# Nanobody variants against 7,8-dihydroneopterin aldolase

The target was bacterial 7,8-dihydroneopterin aldolase: MSRVVLEGLEFHARHGVFESEAALGARFVVDAELHWAFAGIADDLAAAVNYAAVYASIREEVTGERHLLIEVLADRIARRLLREHGRLEAVTVRVHKPFAPLPGVFRDVYAELTLRAGE

The starting nanobody, numbered sequentially along its chain, was: EVQLVESGGGLVQPGGSLTLSCAASGFRDSIAIDAWYRQAPGKKRELVAGITFSGEASYDDSVKGRFTISRDNAKNSVYLQMNSLRAEDTAVYYCAREYPDPRLRVRKVWGQGTLVTVSS

Modelled complex:
């Protein structure tokens, strides 16, 4: 299955359960895998999924309404992308919270969701 | 159960420095964010700075570049280094800790506060 990937999209946003997160914000990272068949398409922008529009939709979701859970944000992004881009067969979204307030040492925390068209 | 005790407040001249300390007890390892708030007379209590267990710090714009929040996990303590103090920094400073309760709601515990006066 062919895909276009937007990887490592960085945003400042206020997601999380804590009041201090809502007030001060943190860095979030989004990856989006756009699964659609593009073997043999015409060399024309109109023949492809517009990944600039995908980026804009992701930015709007991340920097818009605050959510308590990154799982909810990932779900909203995935559903919006499928709704807005009829060519997509599936989308995988990862929402990273690398500065999650865990009492430990770690590299990353993220939620990953894959939705198929029609699900 | 969780108790927070602030210290280090006092009278300081404009341009001066103070270090506030917040000692926590009854709580060692948990998902949490620690923060400093302040409340000036007649004003709402406002968030000044926050810090995660791993040391990621965030600041209100009014103090960015002048205040530094830090923590010592071995001592279960949180600090606020305040430099280049101004008259508008005069307030009672409160240490706070946010952590989840049994139903995944957030609980916030406050210290009693320490007064910082910047006289001009």
């Amino acid at each position: 299955m062919s895909r276009v990937v937007l990887e490592g999209l960085e945003f400042h946003a206020r997601h999380g359960v804590f009041e201090s997160e809502a007030a001060l914000g943190a860095r979030f990272v989004v990856d989006a895998e756009l699964h659609w068949a593009f073997a043999g398409i015409a060399d024309d922008l109109a023949a492809a999924v517009n990944y600039a529009a995908v980026y804009a939709s992701i930015r709007e979701e991340v920097t818009g309404e605050r959510h308590l859970l990154i799982e909810v944000l990932a779900d909203r992004i995935a559903r919006r992308l499928l709704r807005e881009h009829g060519r997509l067969e599936a989308v995988t979204v990862r929402v990273h919270k690398p500065f999650a307030p865990l009492p430990g040492v770690f590299r990353d925390v993220y939620a990953e969701l894959t939705l198929r068209a029609g699900e | 159960e969780v108790q927070l005790v602030e210290s280090g407040g006092g009278l300081v001249q404009p341009g001066g420095s103070l270090t506030l300390s917040c000692a926590a007890s009854g709580f060692r390892d948990s998902i949490a964010i620690d923060a400093w708030y302040r409340q000036a007379p007649g004003k709402k209590r406002e968030l000044v700075a926050g810090i995660t267990f791993s040391g990621e710090a965030s600041y209100d714009d009014s103090v960015k570049g002048r205040f530094t929040i830090s923590r010592d996990n071995a001592k279960n303590s949180v600090y606020l280094q305040m430099n280049s103090l101004r008259a508008e920094d005069t307030a009672v400073y409160y240490c706070a800790r946010e952590y989840p309760d049994p139903r995944l709601r957030v609980r916030k515990v406050w210290g009693q506060g320490t007064l910082v006066t910047v006289s001009s």

Every structure and every effect on binding described here was computed, not measured.

1. The first variant changed the binder's glutamate 98 to lysine, in CDR3. Glu98 had rested against target Phe18 and Glu19 and formed hydrogen bonds to the backbone of Glu19 and Ser20. Predicted affinity sank below that of the starting design, which remained the incumbent. No reliable bound arrangement emerged. A positive charge might have seemed a good partner for target Glu19, but lysine was perhaps too long for this spot.

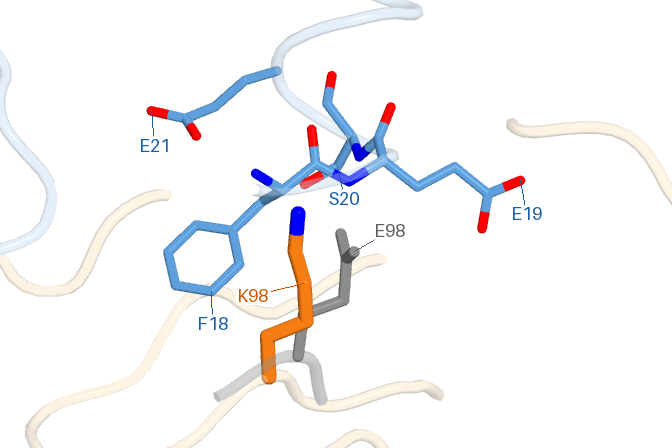
Glutamate 98 to lysine, overlaid on the earlier pose, with the old side chain gray, the new one orange, and target Phe18, Glu19, Ser20 and Glu21 blue. Only one of the repeated predictions is pictured each time, with dashes for its possible hydrogen bonds; the discussion ignores those that don't recur across predictions.

2. Next came glutamate 98 to tyrosine, at the same contact with target Phe18, Glu19 and Ser20. When this replacement was modeled, the complex was destabilized. The binder could not be placed with confidence, possibly because the bulky ring lacked room beside the target backbone.

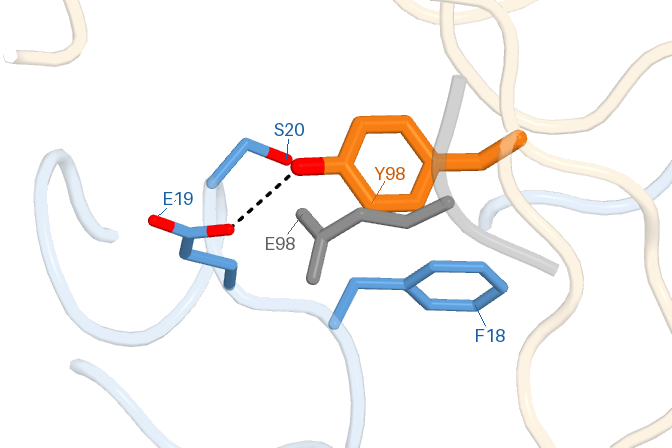
Glutamate 98 to tyrosine, beside target Phe18, Glu19 and Ser20.

3. In CDR2, phenylalanine 53 to histidine altered a ring that lay against target Pro103 and Gly104. The prediction was essentially unchanged binding, so the incumbent stayed. His53 kept the contact with Pro103 but not Gly104, suggesting that a flat ring against the proline was what counted.

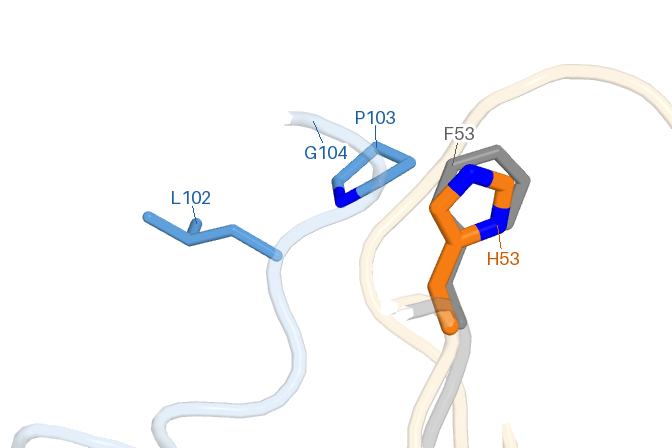
Phenylalanine 53 to histidine, with target Leu102, Pro103 and Gly104.

4. Serine 54 to lysine replaced a small CDR2 residue that only grazed target Gly104. Per the model, this greatly enhanced recognition of the target, and the variant became the incumbent. Lys54 hydrogen-bonded to the backbone of target Pro98, Phe106 and Arg107 and lay against Phe99 and Phe106. Its long hydrocarbon stem probably suited those nonpolar neighbors while delivering an amino group to backbone carbonyls beyond serine's reach. Nearby, binder Glu56 gained contacts with target Ala26 and Arg27.

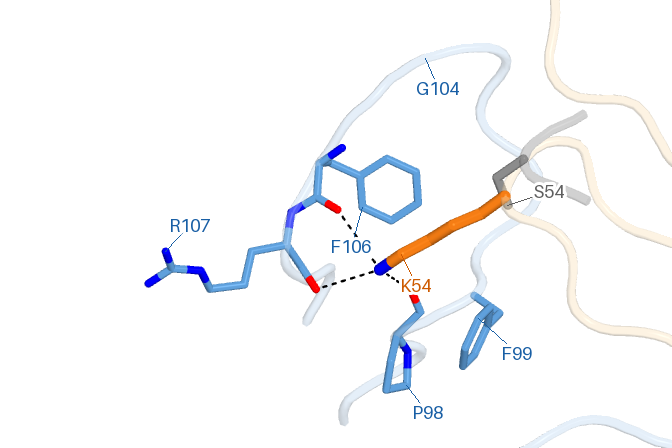
Serine 54 to lysine, among target Pro98, Phe99, Gly104, Phe106 and Arg107.

5. This variant paired alanine 32 to tyrosine, in CDR1, with tyrosine 99 to phenylalanine, in CDR3. Ala32 had shared a backbone-to-backbone hydrogen bond with target Pro101, while Tyr99 only brushed target Phe18. Against the incumbent, the pair won on predicted affinity, and both were carried forward. Tyr32 kept the hydrogen bond and added contact with target Pro103, whereas the binder's Phe99 remained peripheral. Aromatic rings often sit well on proline, but this variant alone could not apportion the credit.

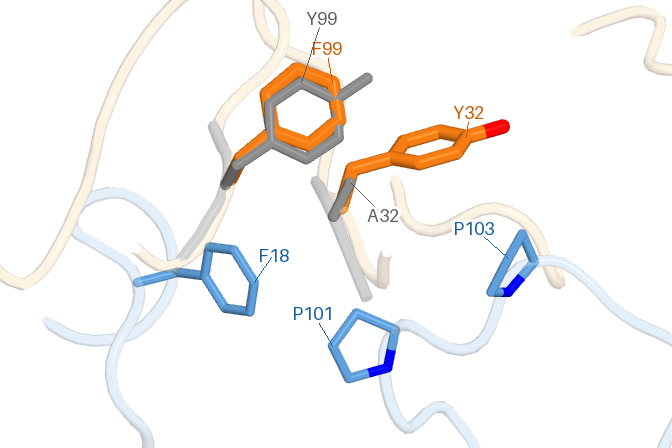
Alanine 32 to tyrosine and tyrosine 99 to phenylalanine, with target Phe18, Pro101 and Pro103.

6. Returning the binder's phenylalanine 99 to tyrosine restored a hydroxyl to a ring that scarcely met target Phe18. In the model, this binder performed like the incumbent, which kept its phenylalanine. Tyr99 made the same glancing contact. Since either ring served, the preceding gain most likely came from Tyr32.

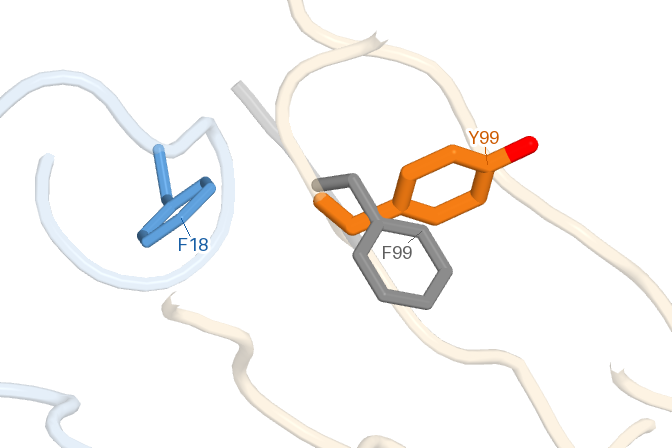
Phenylalanine 99 to tyrosine, near target Phe18.

7. Phenylalanine 53 to serine exchanged the ring on target Pro103 and Gly104 for a small polar group. Predicted affinity fell far below the incumbent's, and no dependable pose was found. Unlike histidine, serine presumably offered too little surface to cover the proline.

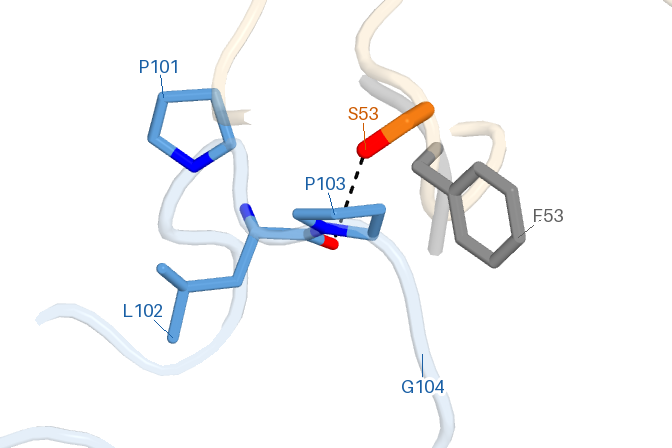
Phenylalanine 53 to serine, along the target loop from Pro101 to Gly104.

8. Phenylalanine 53 to isoleucine offered target Pro103 and Gly104 a branched hydrocarbon instead of the ring. The modeled complex was strongly destabilized, and the binder's placement was uncertain. Hydrophobicity alone was apparently insufficient, given that the more polar but flat histidine had been tolerated.

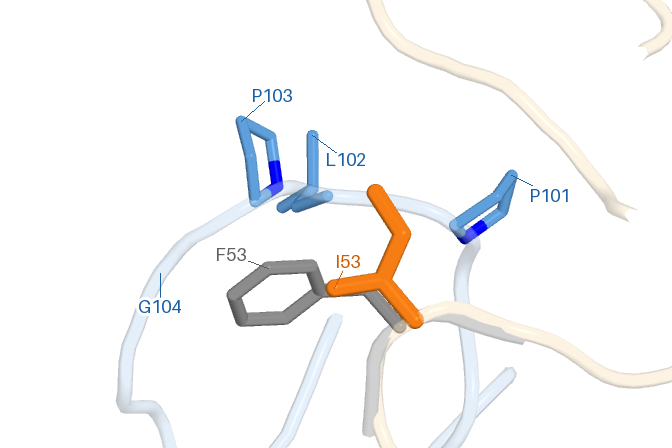
Phenylalanine 53 to isoleucine, with target Pro101, Leu102, Pro103 and Gly104.

9. Lysine 54 to tyrosine replaced the side chain bonded to the backbone of target Pro98, Phe106 and Arg107. The prediction was sharply reduced binding, with no trustworthy pose to inspect. A rigid ring with a single hydroxyl probably could not mimic a flexible chain whose tip donates several hydrogen bonds at once.

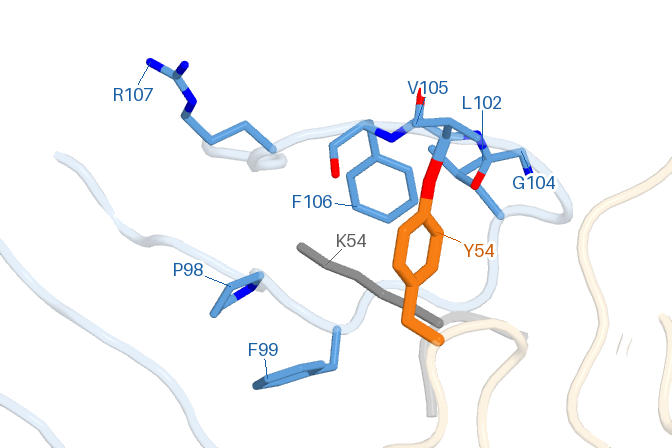
Lysine 54 to tyrosine, with target residues including Pro98, Phe99, Phe106 and Arg107.

10. Glutamate 98 to asparagine shortened and neutralized the residue touching target Phe18 and the backbone of Glu19 and Ser20. Per the model, recognition was probably left intact, and the incumbent was retained. Asn98 still met Phe18 but made neither backbone hydrogen bond, while binder Tyr37 gained contact with target Glu19. Those bonds therefore seemed dispensable, at least with a compact side chain here.

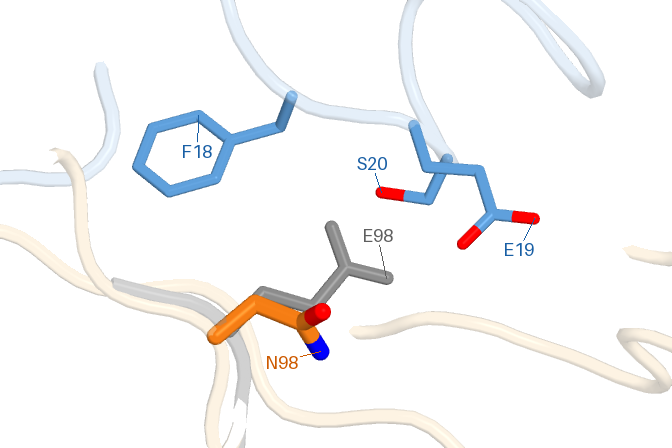
Glutamate 98 to asparagine, beside target Phe18, Glu19 and Ser20.

11. Glutamate 98 to glutamine removed the charge but preserved the length at that same target patch. Against the incumbent, this variant lost on predicted affinity. Gln98 retained target Phe18 and the hydrogen bond to Glu19, but not the one to Ser20. The contacts did not explain why it fared worse than asparagine, which kept neither bond.

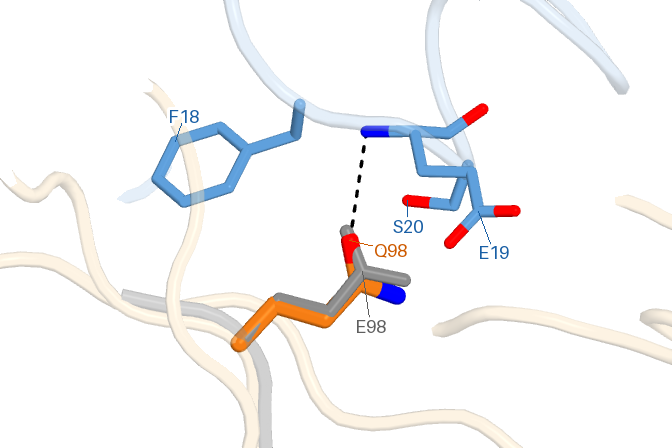
Glutamate 98 to glutamine, with target Phe18, Glu19 and Ser20.

12. Two CDR2 replacements came together: lysine 54 to leucine and tyrosine 59 to alanine. Lys54 had bonded to the target backbone while resting on Phe99 and Phe106, and Tyr59 had just skimmed target Leu24. The binder bearing both underperformed the incumbent in the model. Leu54 nestled against target Phe99, Val105 and Phe106 without hydrogen bonding, and Ala59 still skimmed Leu24. Losing lysine's bonds was a plausible cause, though a cost at position 59 could not be excluded.

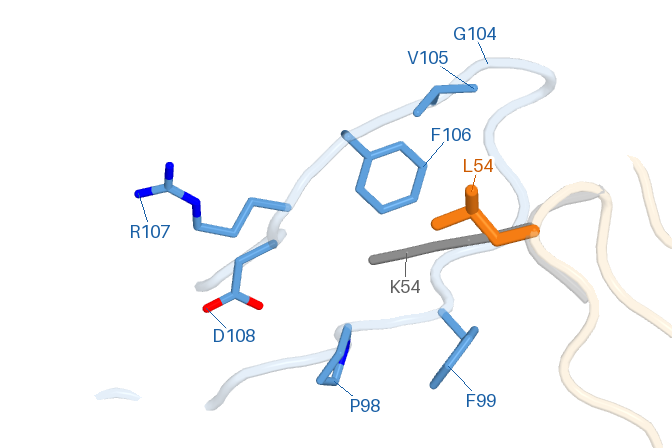
Lysine 54 to leucine, with target residues including Pro98, Phe99, Val105, Phe106 and Arg107.

13. In CDR3, glutamate 98 to phenylalanine accompanied lysine 108 to arginine. Glu98 had engaged target Phe18, Glu19 and Ser20, and Lys108 had formed a salt bridge with Glu19. The variant's predicted affinity dropped far below the incumbent's, and its pose was unresolved. Crowding at position 98 would fit the earlier tyrosine result, but the arginine was never tested separately.

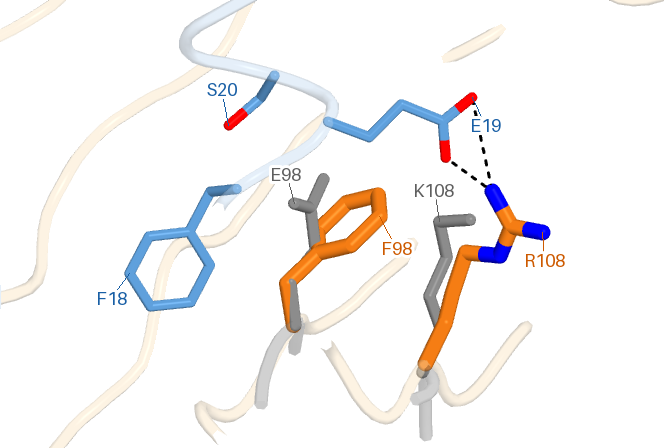
Glutamate 98 to phenylalanine and lysine 108 to arginine, near target Phe18, Glu19 and Ser20.

14. Phenylalanine 53 to valine put a short, branched side chain where the ring had covered target Pro103 and Gly104. When it was modeled, the complex was greatly destabilized. Val53 touched only Pro103. Histidine had done likewise without penalty, so the likelier problem was the missing flat face, rather than the lost Gly104 contact.

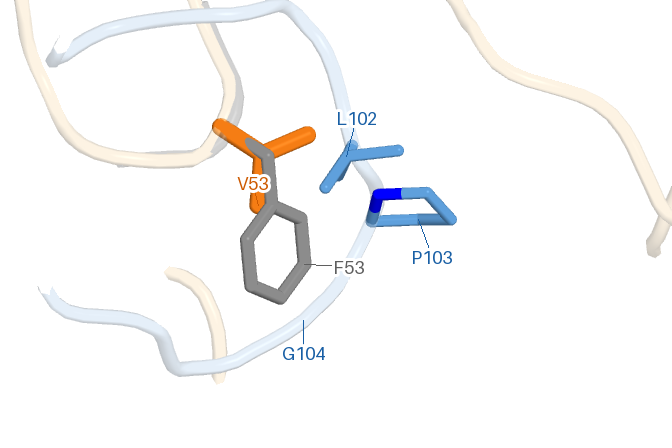
Phenylalanine 53 to valine, beside target Leu102, Pro103 and Gly104.

15. Threonine 52 to leucine enlarged a CDR2 residue that had only lightly met target Phe99. The prediction was reduced binding. Leu52 pressed against target Phe99 and Pro101, but binder Lys54 lost its hydrogen bond to target Arg107, and binder Glu56 lost its hold on Ala26 and Arg27. The extra bulk may have gained its contacts at its neighbors' expense.

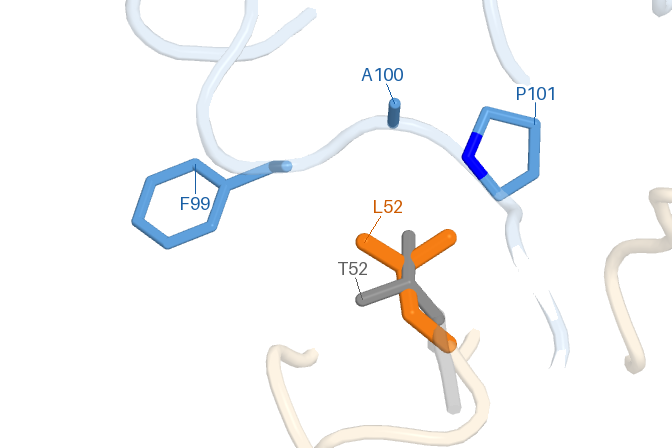
Threonine 52 to leucine, with target Phe99, Ala100 and Pro101.

16. This variant combined tyrosine 32 to threonine with arginine 105 to serine. Tyr32 had bonded through its backbone to target Pro101 and leaned on Pro103, while Arg105, in CDR3, touched target Leu68 near the similarly charged Arg66. Per the model, recognition was severely impaired. Thr32 only grazed target Phe18 and Pro101, Ser105 made no lasting contact, and binder Pro100 lost touch with Phe18. A loosened grip on the target's prolines was a likely contributor, although neither replacement was isolated.

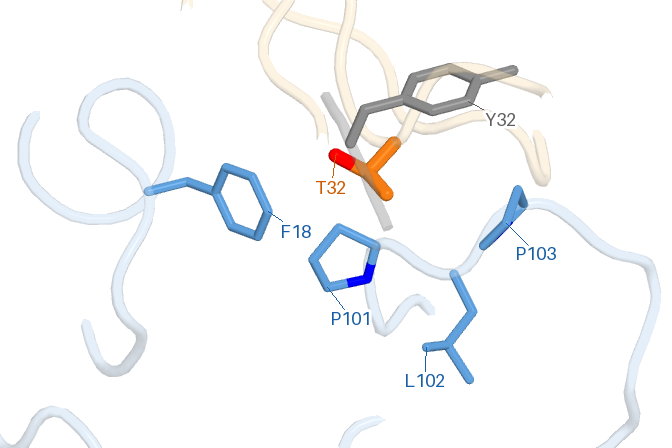
Tyrosine 32 to threonine, with target Phe18, Pro101, Leu102 and Pro103.

17. Lysine 54 to tryptophan put a double ring in place of the chain reaching the backbone of target Pro98, Phe106 and Arg107. Against the incumbent, the variant lost heavily on predicted affinity and yielded no convincing pose. Like tyrosine, tryptophan was probably too broad for the site and unable to reproduce lysine's hydrogen bonds.

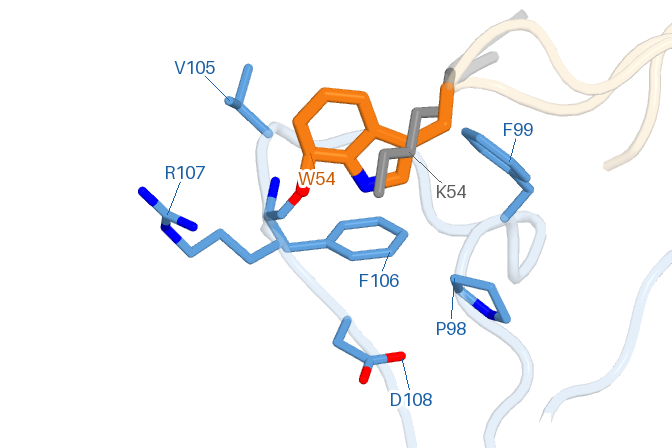
Lysine 54 to tryptophan, among target Pro98, Phe99 and Val105 through Asp108.

18. Glutamate 56 to glycine removed the side chain of a CDR2 residue that touched target Ala26 and Phe99 and hydrogen-bonded to the backbone of Arg27. The binder bearing it outperformed the incumbent in the model and took its place. Gly56 itself hardly reached the target, but binder Thr52 gained a hydrogen bond to the backbone of target Phe99 and contact with Pro101. Less bulk, or glycine's greater backbone freedom, may have let CDR2 settle more favorably.

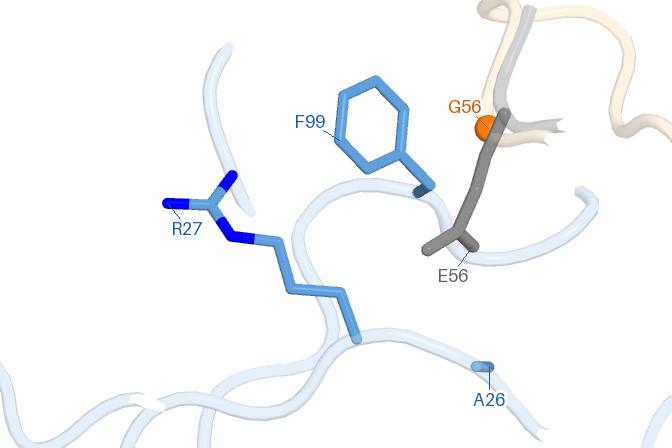
Glutamate 56 to glycine, near target Ala26, Arg27 and Phe99.

19. Glycine 56 to methionine placed a long, uncharged side chain where glycine had merely brushed target Phe99. Predicted affinity sank below the incumbent's. Met56 lay against target Ala26, Arg27 and Phe99, but binder Thr52 lost both of its recent gains. As with glutamate, a long side chain here seemed to compete with more useful interactions at position 52.

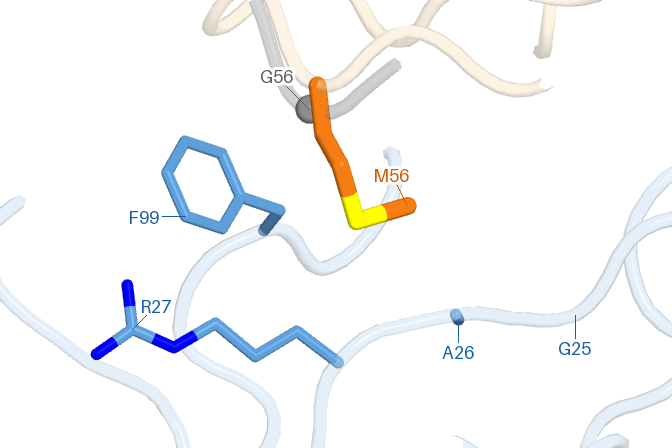
Glycine 56 to methionine, with target Gly25, Ala26, Arg27 and Phe99.

The best design overall was variant 18, which carried alanine 32 to tyrosine, serine 54 to lysine, glutamate 56 to glycine and the apparently neutral tyrosine 99 to phenylalanine. Its interface was modeled with confidence, and its predicted binding was far better than the starting design's.

Its sequence was: EVQLVESGGGLVQPGGSLTLSCAASGFRDSIYIDAWYRQAPGKKRELVAGITFKGGASYDDSVKGRFTISRDNAKNSVYLQMNSLRAEDTAVYYCAREFPDPRLRVRKVWGQGTLVTVSS

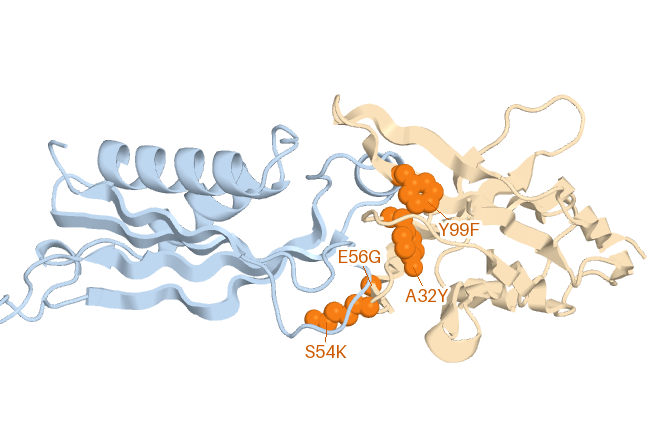
The whole final complex, with the target pale blue, the binder pale orange, and side chains that differ from the start as orange spheres.

The predictions favored a binder that gripped the target loop from Pro98 to Arg107 with CDR1 and CDR2. Lysine at binder position 54 gave the largest gain, apparently by combining backbone hydrogen bonds with nonpolar contact. Target Pro103 was best served by flat rings: tyrosine at binder position 32, and phenylalanine or histidine at 53. Glycine at 56 seemed to leave Thr52 free to bond to the same loop.

At the second patch, from target Phe18 to Leu24, the model preferred glutamate or asparagine at binder position 98. Binder Ile31, Ile33, Pro100 and Val106 surrounded Phe18, Leu47 and Ser58 met Leu24, and Lys108 paired with Glu19, though none of these was varied alone.

The predictions disfavored serine or branched side chains at binder position 53, large rings at 54, leucine at 52, long side chains at 56, and lysine, glutamine or tyrosine at 98. Extra contacts at one position did not appear to pay when they cost a neighbor its hydrogen bond to the target backbone.